# Mutations in a minibinder against a sulfotransferase family protein

The target is a sulfotransferase family protein from Alphaproteobacteria.

Target sequence: MTKPDKVFCIGFQKTGTSSMRDALQILGYRVKGVFGRELPLKDLRANFVNIGLGLAAEYDAVEDMPWPLMYKELDAHFPGAKFILTLRKTDKWYQSIAGHFGDNPYHIQQLTYGEDAPAPVGHEERYCSVYERHNSEVLAYFKDRPADLLVIELEKGDGWAKLGDFLGVPVPDGPFVRINSSKQRQSIPQRIVKRLNRMGMNLKTMDG

Starting binder sequence: GLRSVIERMAAADTPRAFREAAADLHHVIQTEPFTPRDREDLSAILYLYQTGQLSEKEAVRALQSLLRDMEAR

A model of the two together, with the target as the first chain:
């Protein structure tokens, strides 16, 4: 039994995407997360699919925004890919996204939820409607292909067993990675960056 | 152990074989006795590979370099 070549996580932000990233990395996948943050909305809207297709070719897996918005393009471009939809109850999801982003505007939110809804606070009905519509459309899209879509609800206790069965791989013993991580960002030791750059690997040194 | 996993990564002839060995490397880093510094260095190289900052070949070269230093001590 072999791992699939591509695994695309197409659940919205705040559905456990960082836990899914950590889990896939433990299983050996190279994972690409959020992209396009630095682009003006006009450029993001015009280009995110093409940028994403290029990135998806270079990585084994993806998660977070804007990947869910392009799942049909990913499906068409990468035959044999597997898809994972992470879900939360809508009220819990909205509490999480509102708590995280507040009233701070972001172009990715405008792309996802509408140009007039750049932040979740003040736009609950819009955010919940877009979230629920995405989930429903994904489920409908894959209804005749159940082997190609895994639905995971981490808050209901889904974890390693469901993921391992879906991907056809052994998984670690013990608890799944945390949904609500307070994990501090890990820095790369500067001695390693310098060592690898002396070997010609051209790593960035700014975070050291 | 660490040597045998690195040898499997170096010998991998498919991306799937490489990923399987990389998952085993993660397990080895977590479970075998290393100095805190060696564990940190191995973890850093694996992280750089996992996030796309190192290619498969670069990760193998980096790990082989660390292994040589560790074995020389």
């Amino acid at each position: 039994m072999t791992k699939p070549d591509k695994v695309f996580c197409i659940g919205f932000q705040k559905t456990g995407t960082s836990s899914m990233r950590d889990a896939l990395q433990i299983l050996g996948y190279r994972v690409k997360g959020v992209f396009g943050r630095e682009l003006p909305l006009k450029d993001l809207r015009a280009n995110f699919v093409n940028i994403g297709l290029g990135l998806a070719a270079e990585y084994d897996a993806v998660e977070d925004m804007p990947w869910p918005l392009m799942y049909k393009e990913l499906d068409a471009h990468f035959p044999g890919a597997k898809f994972i939809l992470t879900l939360r109850k809508t009220d819990k999801w909205y509490q999480s996204i509102a708590g995280h982003f507040g009233d701070n505007p972001y172009h990715i939110q405008q792309l996802t939820y509408g140009e007039d809804a750049p932040a979740p606070v003040g736009h609950e009905e819009r955010y919940c409607s877009v979230y629920e519509r995405h989930n429903s459309e994904v489920l409908a899209y894959f209804k005749d292909r159940p082997a190609d879509l895994l639905v995971i609800e981490l808050e209901k206790g889904d974890g390693w067993a469901k993921l391992g069965d879906f991907l056809g791989v052994p998984v670690p013993d013990g608890p799944f990675v945390r949904i609500n991580s307070s994990k501090q960002r890990q820095s790369i030791p500067q001695r390693i960056v310098k060592r690898l750059n002396r070997m010609g690997m051209n790593l960035k040194t700014m975070d050291g | 152990g660490l040597r045998s996993v690195i040898e499997r990564m170096a010998a991998a002839d498919t991306p799937r074989a490489f990923r399987e060995a990389a998952a085993d490397l993660h397990h080895v880093i977590q479970t075998e006795p290393f100095t805190p510094r060696d564990r940190e260095d191995l973890s850093a190289i694996l992280y750089l590979y996992q996030t796309g900052q190192l290619s498969e070949k670069e990760a193998v070269r980096a790990l082989q370099s660390l292994l040589r230093d560790m074995e020389a001590r």

All structures and changes in binding described here are computed predictions, not laboratory measurements.

1. The variant combining R37Y, D41S and Q50M is predicted to bind worse than the starting sequence, which remains the parent. All three sites lie in binder helix 3. R37Y removes a positive charge beside target R191, but D41S gives up a salt bridge to that same arginine, and Q50M removes an amide that hydrogen-bonds to the backbone of target Q25. The variant cannot be placed reliably, so its own contacts are unknown.

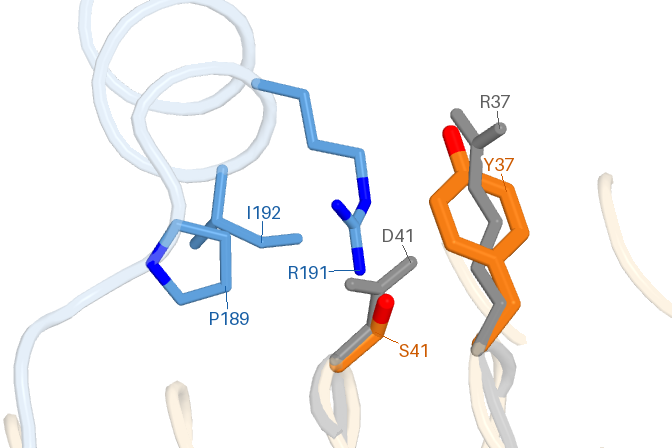
R37Y and D41S overlaid on the parent's pose near target P189, R191 and I192, with old side chains gray, new ones orange and target residues blue. Here and below, any dashes link polar atoms that lie close in one sampled model; a bond that most other predictions lack is treated as absent in the text.

2. Introduced together, D41W, T51Y and L66W are a setback for predicted binding and are dropped. In the parent, D41 pairs with target R191, T51 grazes target Y59, and L66 in helix 4 rests against target R195. Three bulky aromatics may crowd the interface while costing a charge pair, though no dependable structure confirms this.

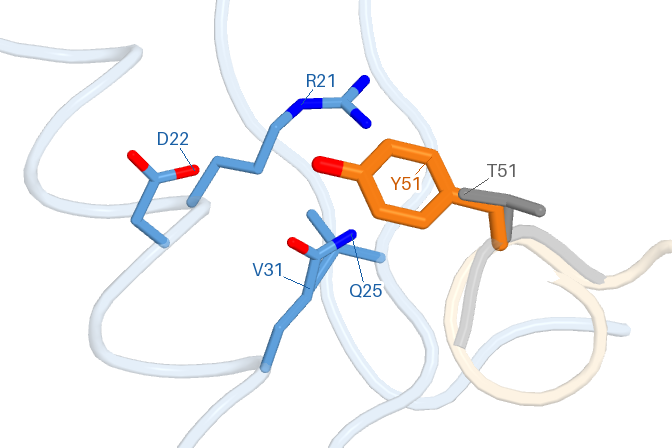
T51Y overlaid on the parent's pose, with target R21, D22, Q25 and V31.

3. E40D, A44K and E58D make the modelled binding worse and are not kept. The aspartates shorten side chains that reach target P189 and R191 (from E40) and target M201 (from E58). A44K puts a charge where alanine fits against the nonpolar target I188 and I192. Any of these could contribute, as the new arrangement is uncertain.

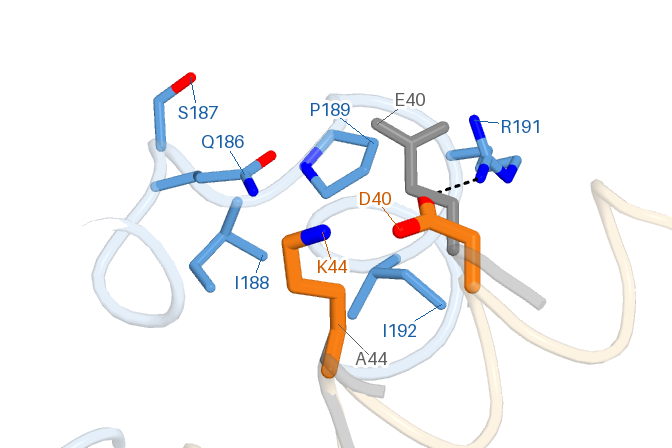
A44K and E40D with target I188, P189, R191 and I192.

4. With E20P, L46R and Q50L, predicted binding improves greatly, and this variant becomes the parent sequence. Whereas L46 has no stable partner, R46 hydrogen-bonds to the backbone of target Q25 and I26, plausibly because carbonyls near a helix end suit arginine. L50 trades glutamine's hydrogen bond for packing against target Q25, G28 and R30, plus a main-chain hydrogen bond with target V31. In helix 2, E20 only brushes target K3 and P20 makes no lasting contact, so the helix 3 pair is the likelier source of the gain.

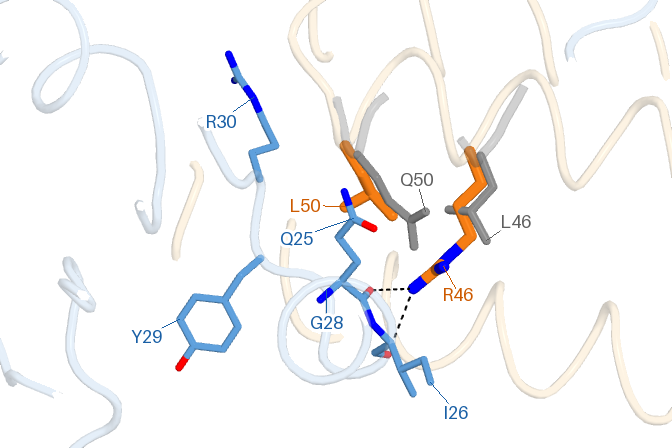
Q50L and L46R with target Q25, I26, G28, Y29 and R30.

5. In the R19K, R46K and Y49N variant, the predicted hold on the target is far weaker, and the parent stands. The parent's R19, in helix 2, bonds to the backbone of target P4, lies against target G28 and Y29, and pairs with target D60. Lysine keeps the charge at 19 and 46 but lacks arginine's flat array of hydrogen-bond donors, while Y49N removes a ring resting on target R30. No clear binding mode emerges.

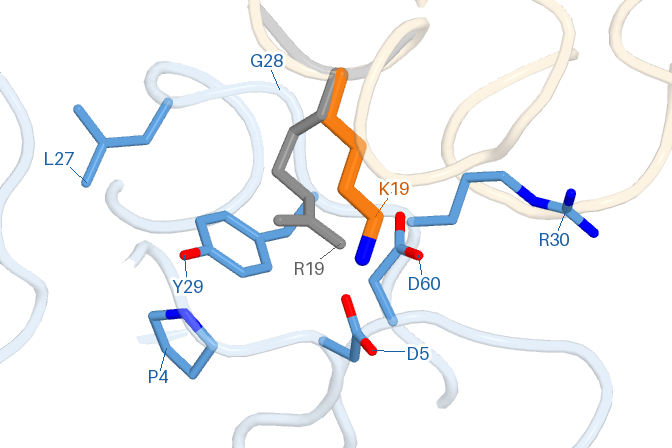
R19K overlaid on the parent's pose, with target P4, D5, G28, Y29 and D60.

6. For R19K, D41N and L54V, the computed consequence is much worse binding, so none is retained. Alongside the change at 19, asparagine cannot form D41's salt bridge with target R191, and valine shortens a loop residue touching target L196, M201 and L203. The complex is too uncertain to show which matters most.

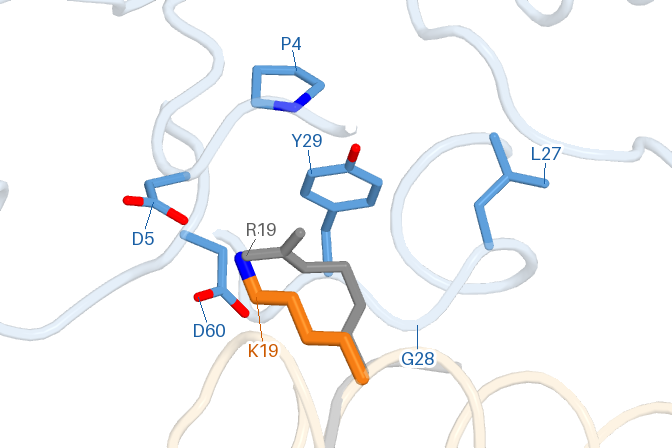
R19K superimposed on the parent's pose near target P4, D5, Y29 and D60.

7. The verdict on R16Y, E58M and D69F is a large predicted loss, leaving the parent unchanged. Y16 exchanges a salt bridge with target D5 for a hydrogen bond to target T2 and contact with target K3. In helix 4, F69 still touches target R195 but cannot pair with its charge, and M58 keeps the contact with target M201. The new contacts apparently do not make up for two lost salt bridges.

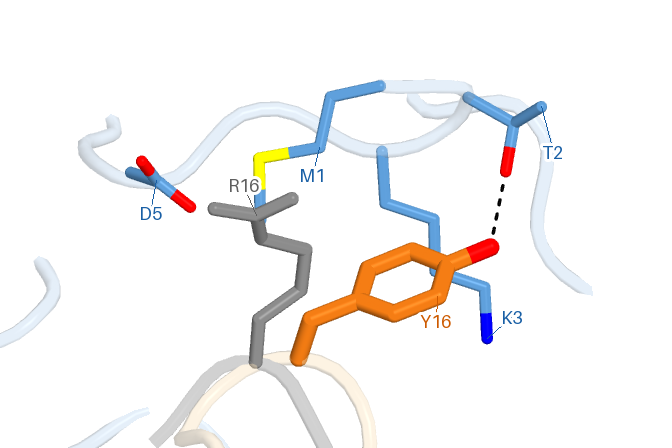
R16Y with target M1, T2, K3 and D5.

8. Introduced into the parent sequence, R19N, E40T and E58G are a major setback for modelled binding and are discarded. They remove the charges that pair with target D60 and R191, and the side chain that meets target M201. Glycine may also loosen helix 4, although the variant's placement is unresolved.

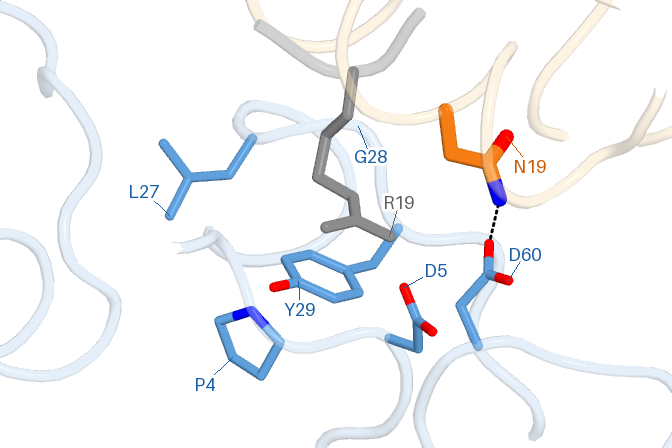
R19N with target P4, D5, G28, Y29 and D60.

9. D41N, L50M and L54N are expected to make the binder bind far worse, and are set aside. D41N again neutralizes a partner of target R191. Flexible methionine may fit against target Q25, G28 and R30 less snugly than leucine, and asparagine replaces a nonpolar loop contact. These readings rest on the parent, since the variant yields no trustworthy complex.

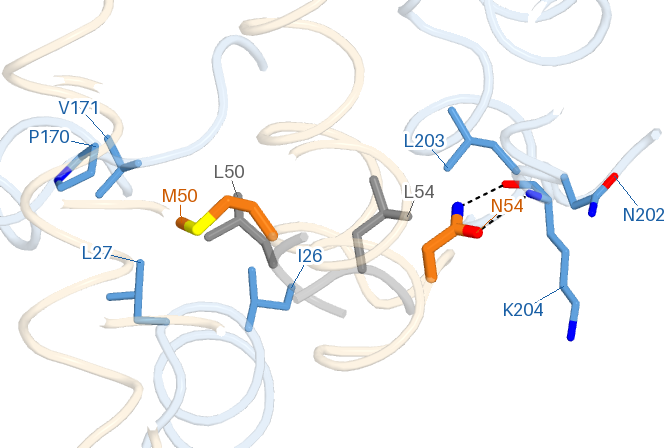
L50M and L54N with target I26, L27, P170, V171 and L203.

10. With A23P, Q53F and S65K, predicted binding deteriorates sharply, and the parent is kept. A23 sits against target L27, and proline there could distort helix 2. S65 hydrogen-bonds to target R195, which a lysine might repel, while loop residue Q53 only skims target L203. Where the new side chains lie is unclear.

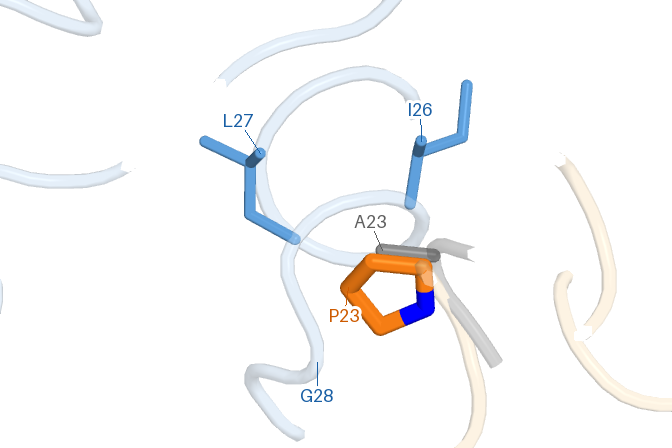
A23P with target I26, L27 and G28.

11. In the R19V, E40Q and Y49Q variant, the modelled grip is much weaker, so nothing carries forward. Valine cannot reproduce R19's polar contacts with target P4 and D60. The glutamines remove a charge facing target R191 and a ring lying on target R30. The prediction settles on no reliable orientation.

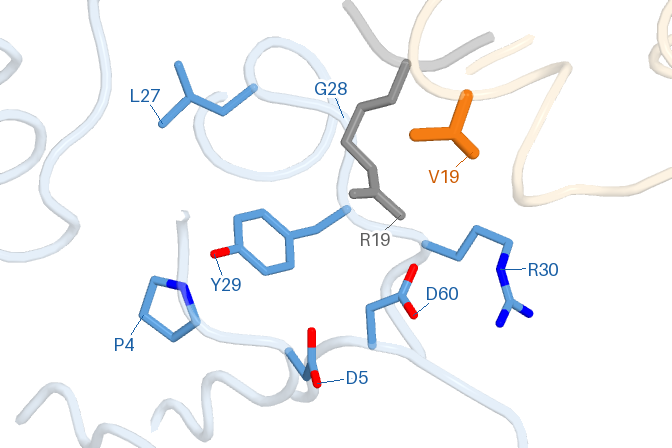
R19V with target P4, D5, Y29, R30 and D60.

12. For I45V, Y49D and L50Y, computed binding worsens greatly, and the parent stays. I45 only lightly contacts target I192 and L196, so the changes at 49 and 50 seem likelier causes. Aspartate might attract target R30 but offers less packing surface, and tyrosine may be too large at 50. No firm geometry is available to check this.

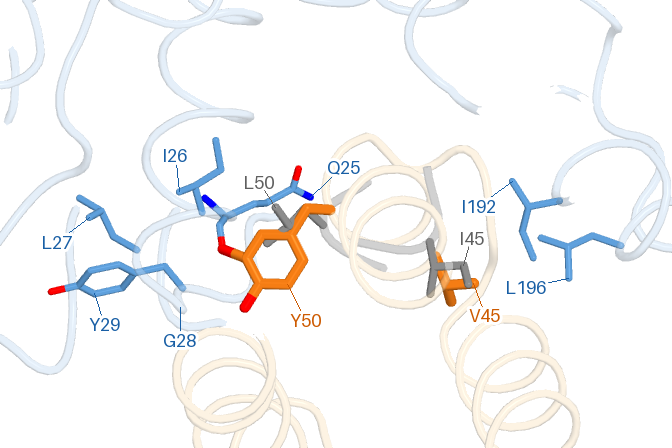
L50Y and I45V with target Q25, G28, Y29, I192 and L196.

13. The verdict on A21L, D24E and L54T is a predicted gain, and this variant becomes the parent sequence. Helix 2 positions 21 and 24 have no persistent target contact before or after. T54 gives up leucine's packing with target L196, M201 and L203 and makes a backbone hydrogen bond to target R30. Elsewhere, binder A44 and I45 gain contact with target I192, and binder A62 with target L196, while binder S65 and L66 each lose a contact with target R195. This suggests a resettled interface, attributable to no single mutation.

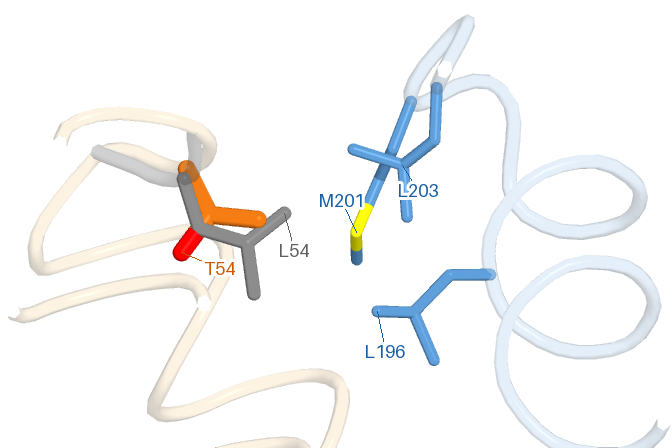
L54T with target L196, M201 and L203.

14. Introduced together, L50Q, R61E and A62V are a severe setback for predicted binding and are rejected. Q50 hydrogen-bonds to target Q25 and keeps the main-chain bond with target V31, but no longer covers target G28 and R30. In helix 4, E61 loses arginine's hydrogen bond and packing with target M199. V62 adds contacts with target M199 and M201, yet binder A44 parts from target I188 and I192, so the extra bulk may shift the binder.

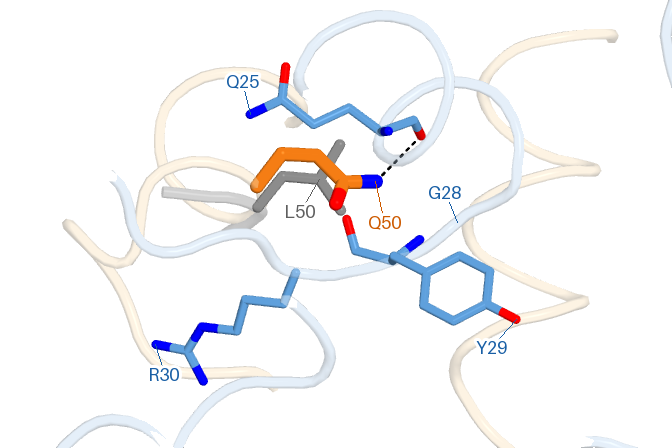
L50Q with target Q25, G28, Y29 and R30.

15. D41S, Y47F and L50K make computed binding far worse and are not adopted. Serine forfeits the salt bridge with target R191, and phenylalanine removes the hydroxyl from a ring beside target Q186 and I188. Lysine would bring a like charge near target R30, although the variant's contacts cannot be assigned.

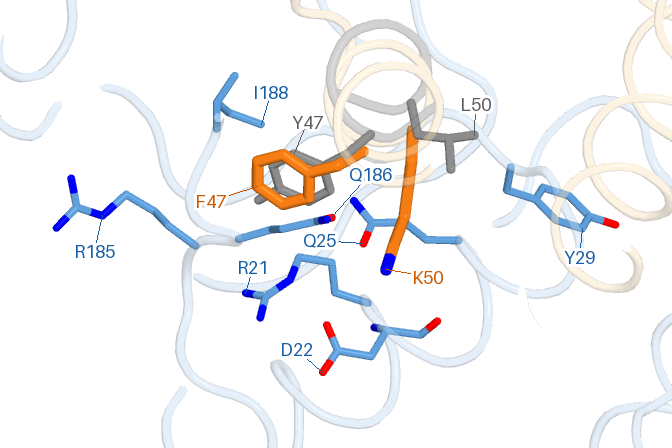
Y47F and L50K overlaid on the parent's pose, with target Q25, Y29, Q186 and I188.

16. With R19K, A23D and Y47W, predicted binding deteriorates greatly, and the parent is retained. K19 loses arginine's contacts with target P4, D5, G28 and Y29, and D23 loses alanine's with the nonpolar target L27. W47 keeps target I188 but not Q186. Binder R16 and H26 also lose their partners, suggesting that helix 2 disengages.

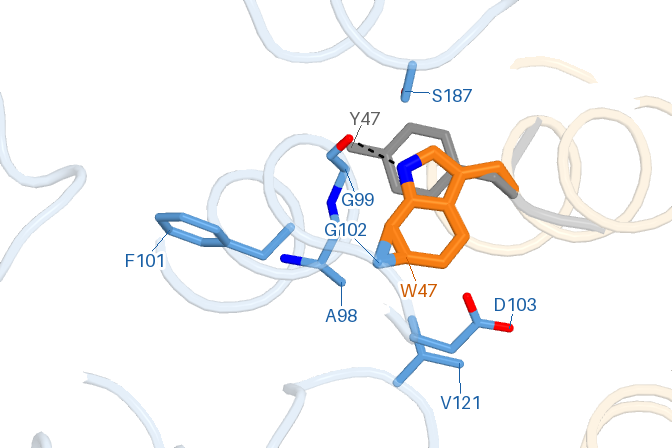
Y47W with the parent laid onto the variant's pose, showing target A98, F101, D103, V121 and S187.

17. In the P20A, Q30M and R46L variant, the expected hold on the target is far weaker, so the parent stands. Binder P20 and Q30 lack stable target contacts, whereas R46 bonds to the backbone of target Q25 and I26, which a leucine side chain cannot do. That loss is the simplest explanation, though the variant has no well-defined placement.

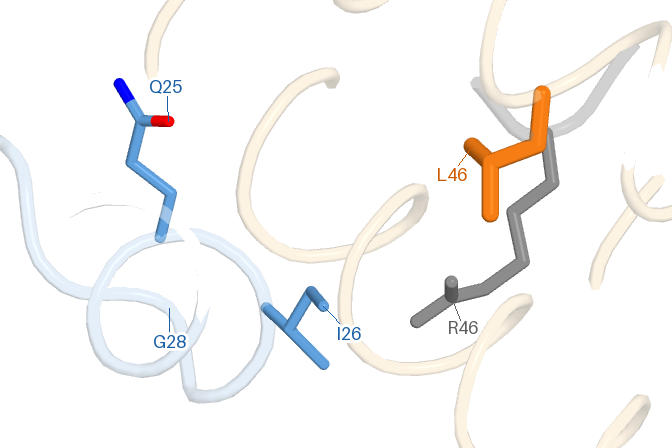
R46L with target Q25, I26 and G28.

The best design overall is variant 13, which carries E20P, A21L, D24E, L46R, Q50L and L54T and is predicted to bind far better than the start, with a confidently modelled interface.

Final binder sequence: GLRSVIERMAAADTPRAFRPLAAELHHVIQTEPFTPRDREDLSAIRYLYLTGQTSEKEAVRALQSLLRDMEAR

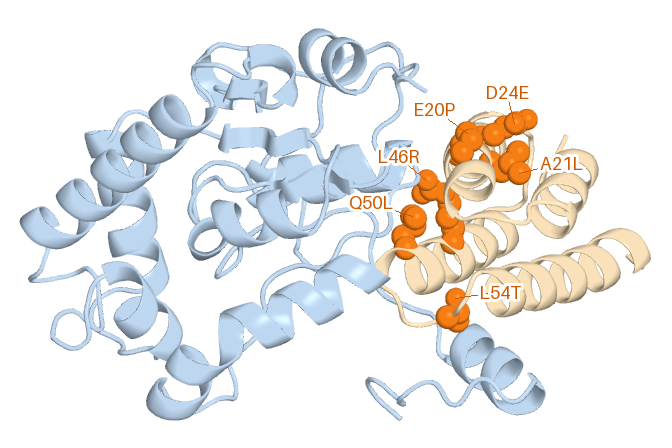
The whole final complex, with the target pale blue, the binder pale orange and side chains that differ from the start as orange spheres.

The predictions favor a binder that engages two target regions, although every preference is inferred from mutations made in groups. Against target Q25 to V31, they favor arginine at binder position 46 for backbone hydrogen bonds, with tyrosine at 49 and leucine at 50 for packing. Threonine at 54 accompanies a further backbone bond. In helix 2, they favor arginines at 16 and 19 facing target P4 and D5, and a small nonpolar residue at 23.

Against target I188 to M201, they favor acidic binder residues at 40, 41 and 69 to pair with target R191 and R195, alanines at 44 and 62 against nonpolar side chains, tyrosine at 47, and hydrogen bonds from R61 and S65. They disfavor combinations that neutralize those acids, replace binder R19 or R46 even with lysine, remove the ring at 49, or put charges at the packing positions 23, 44 and 50.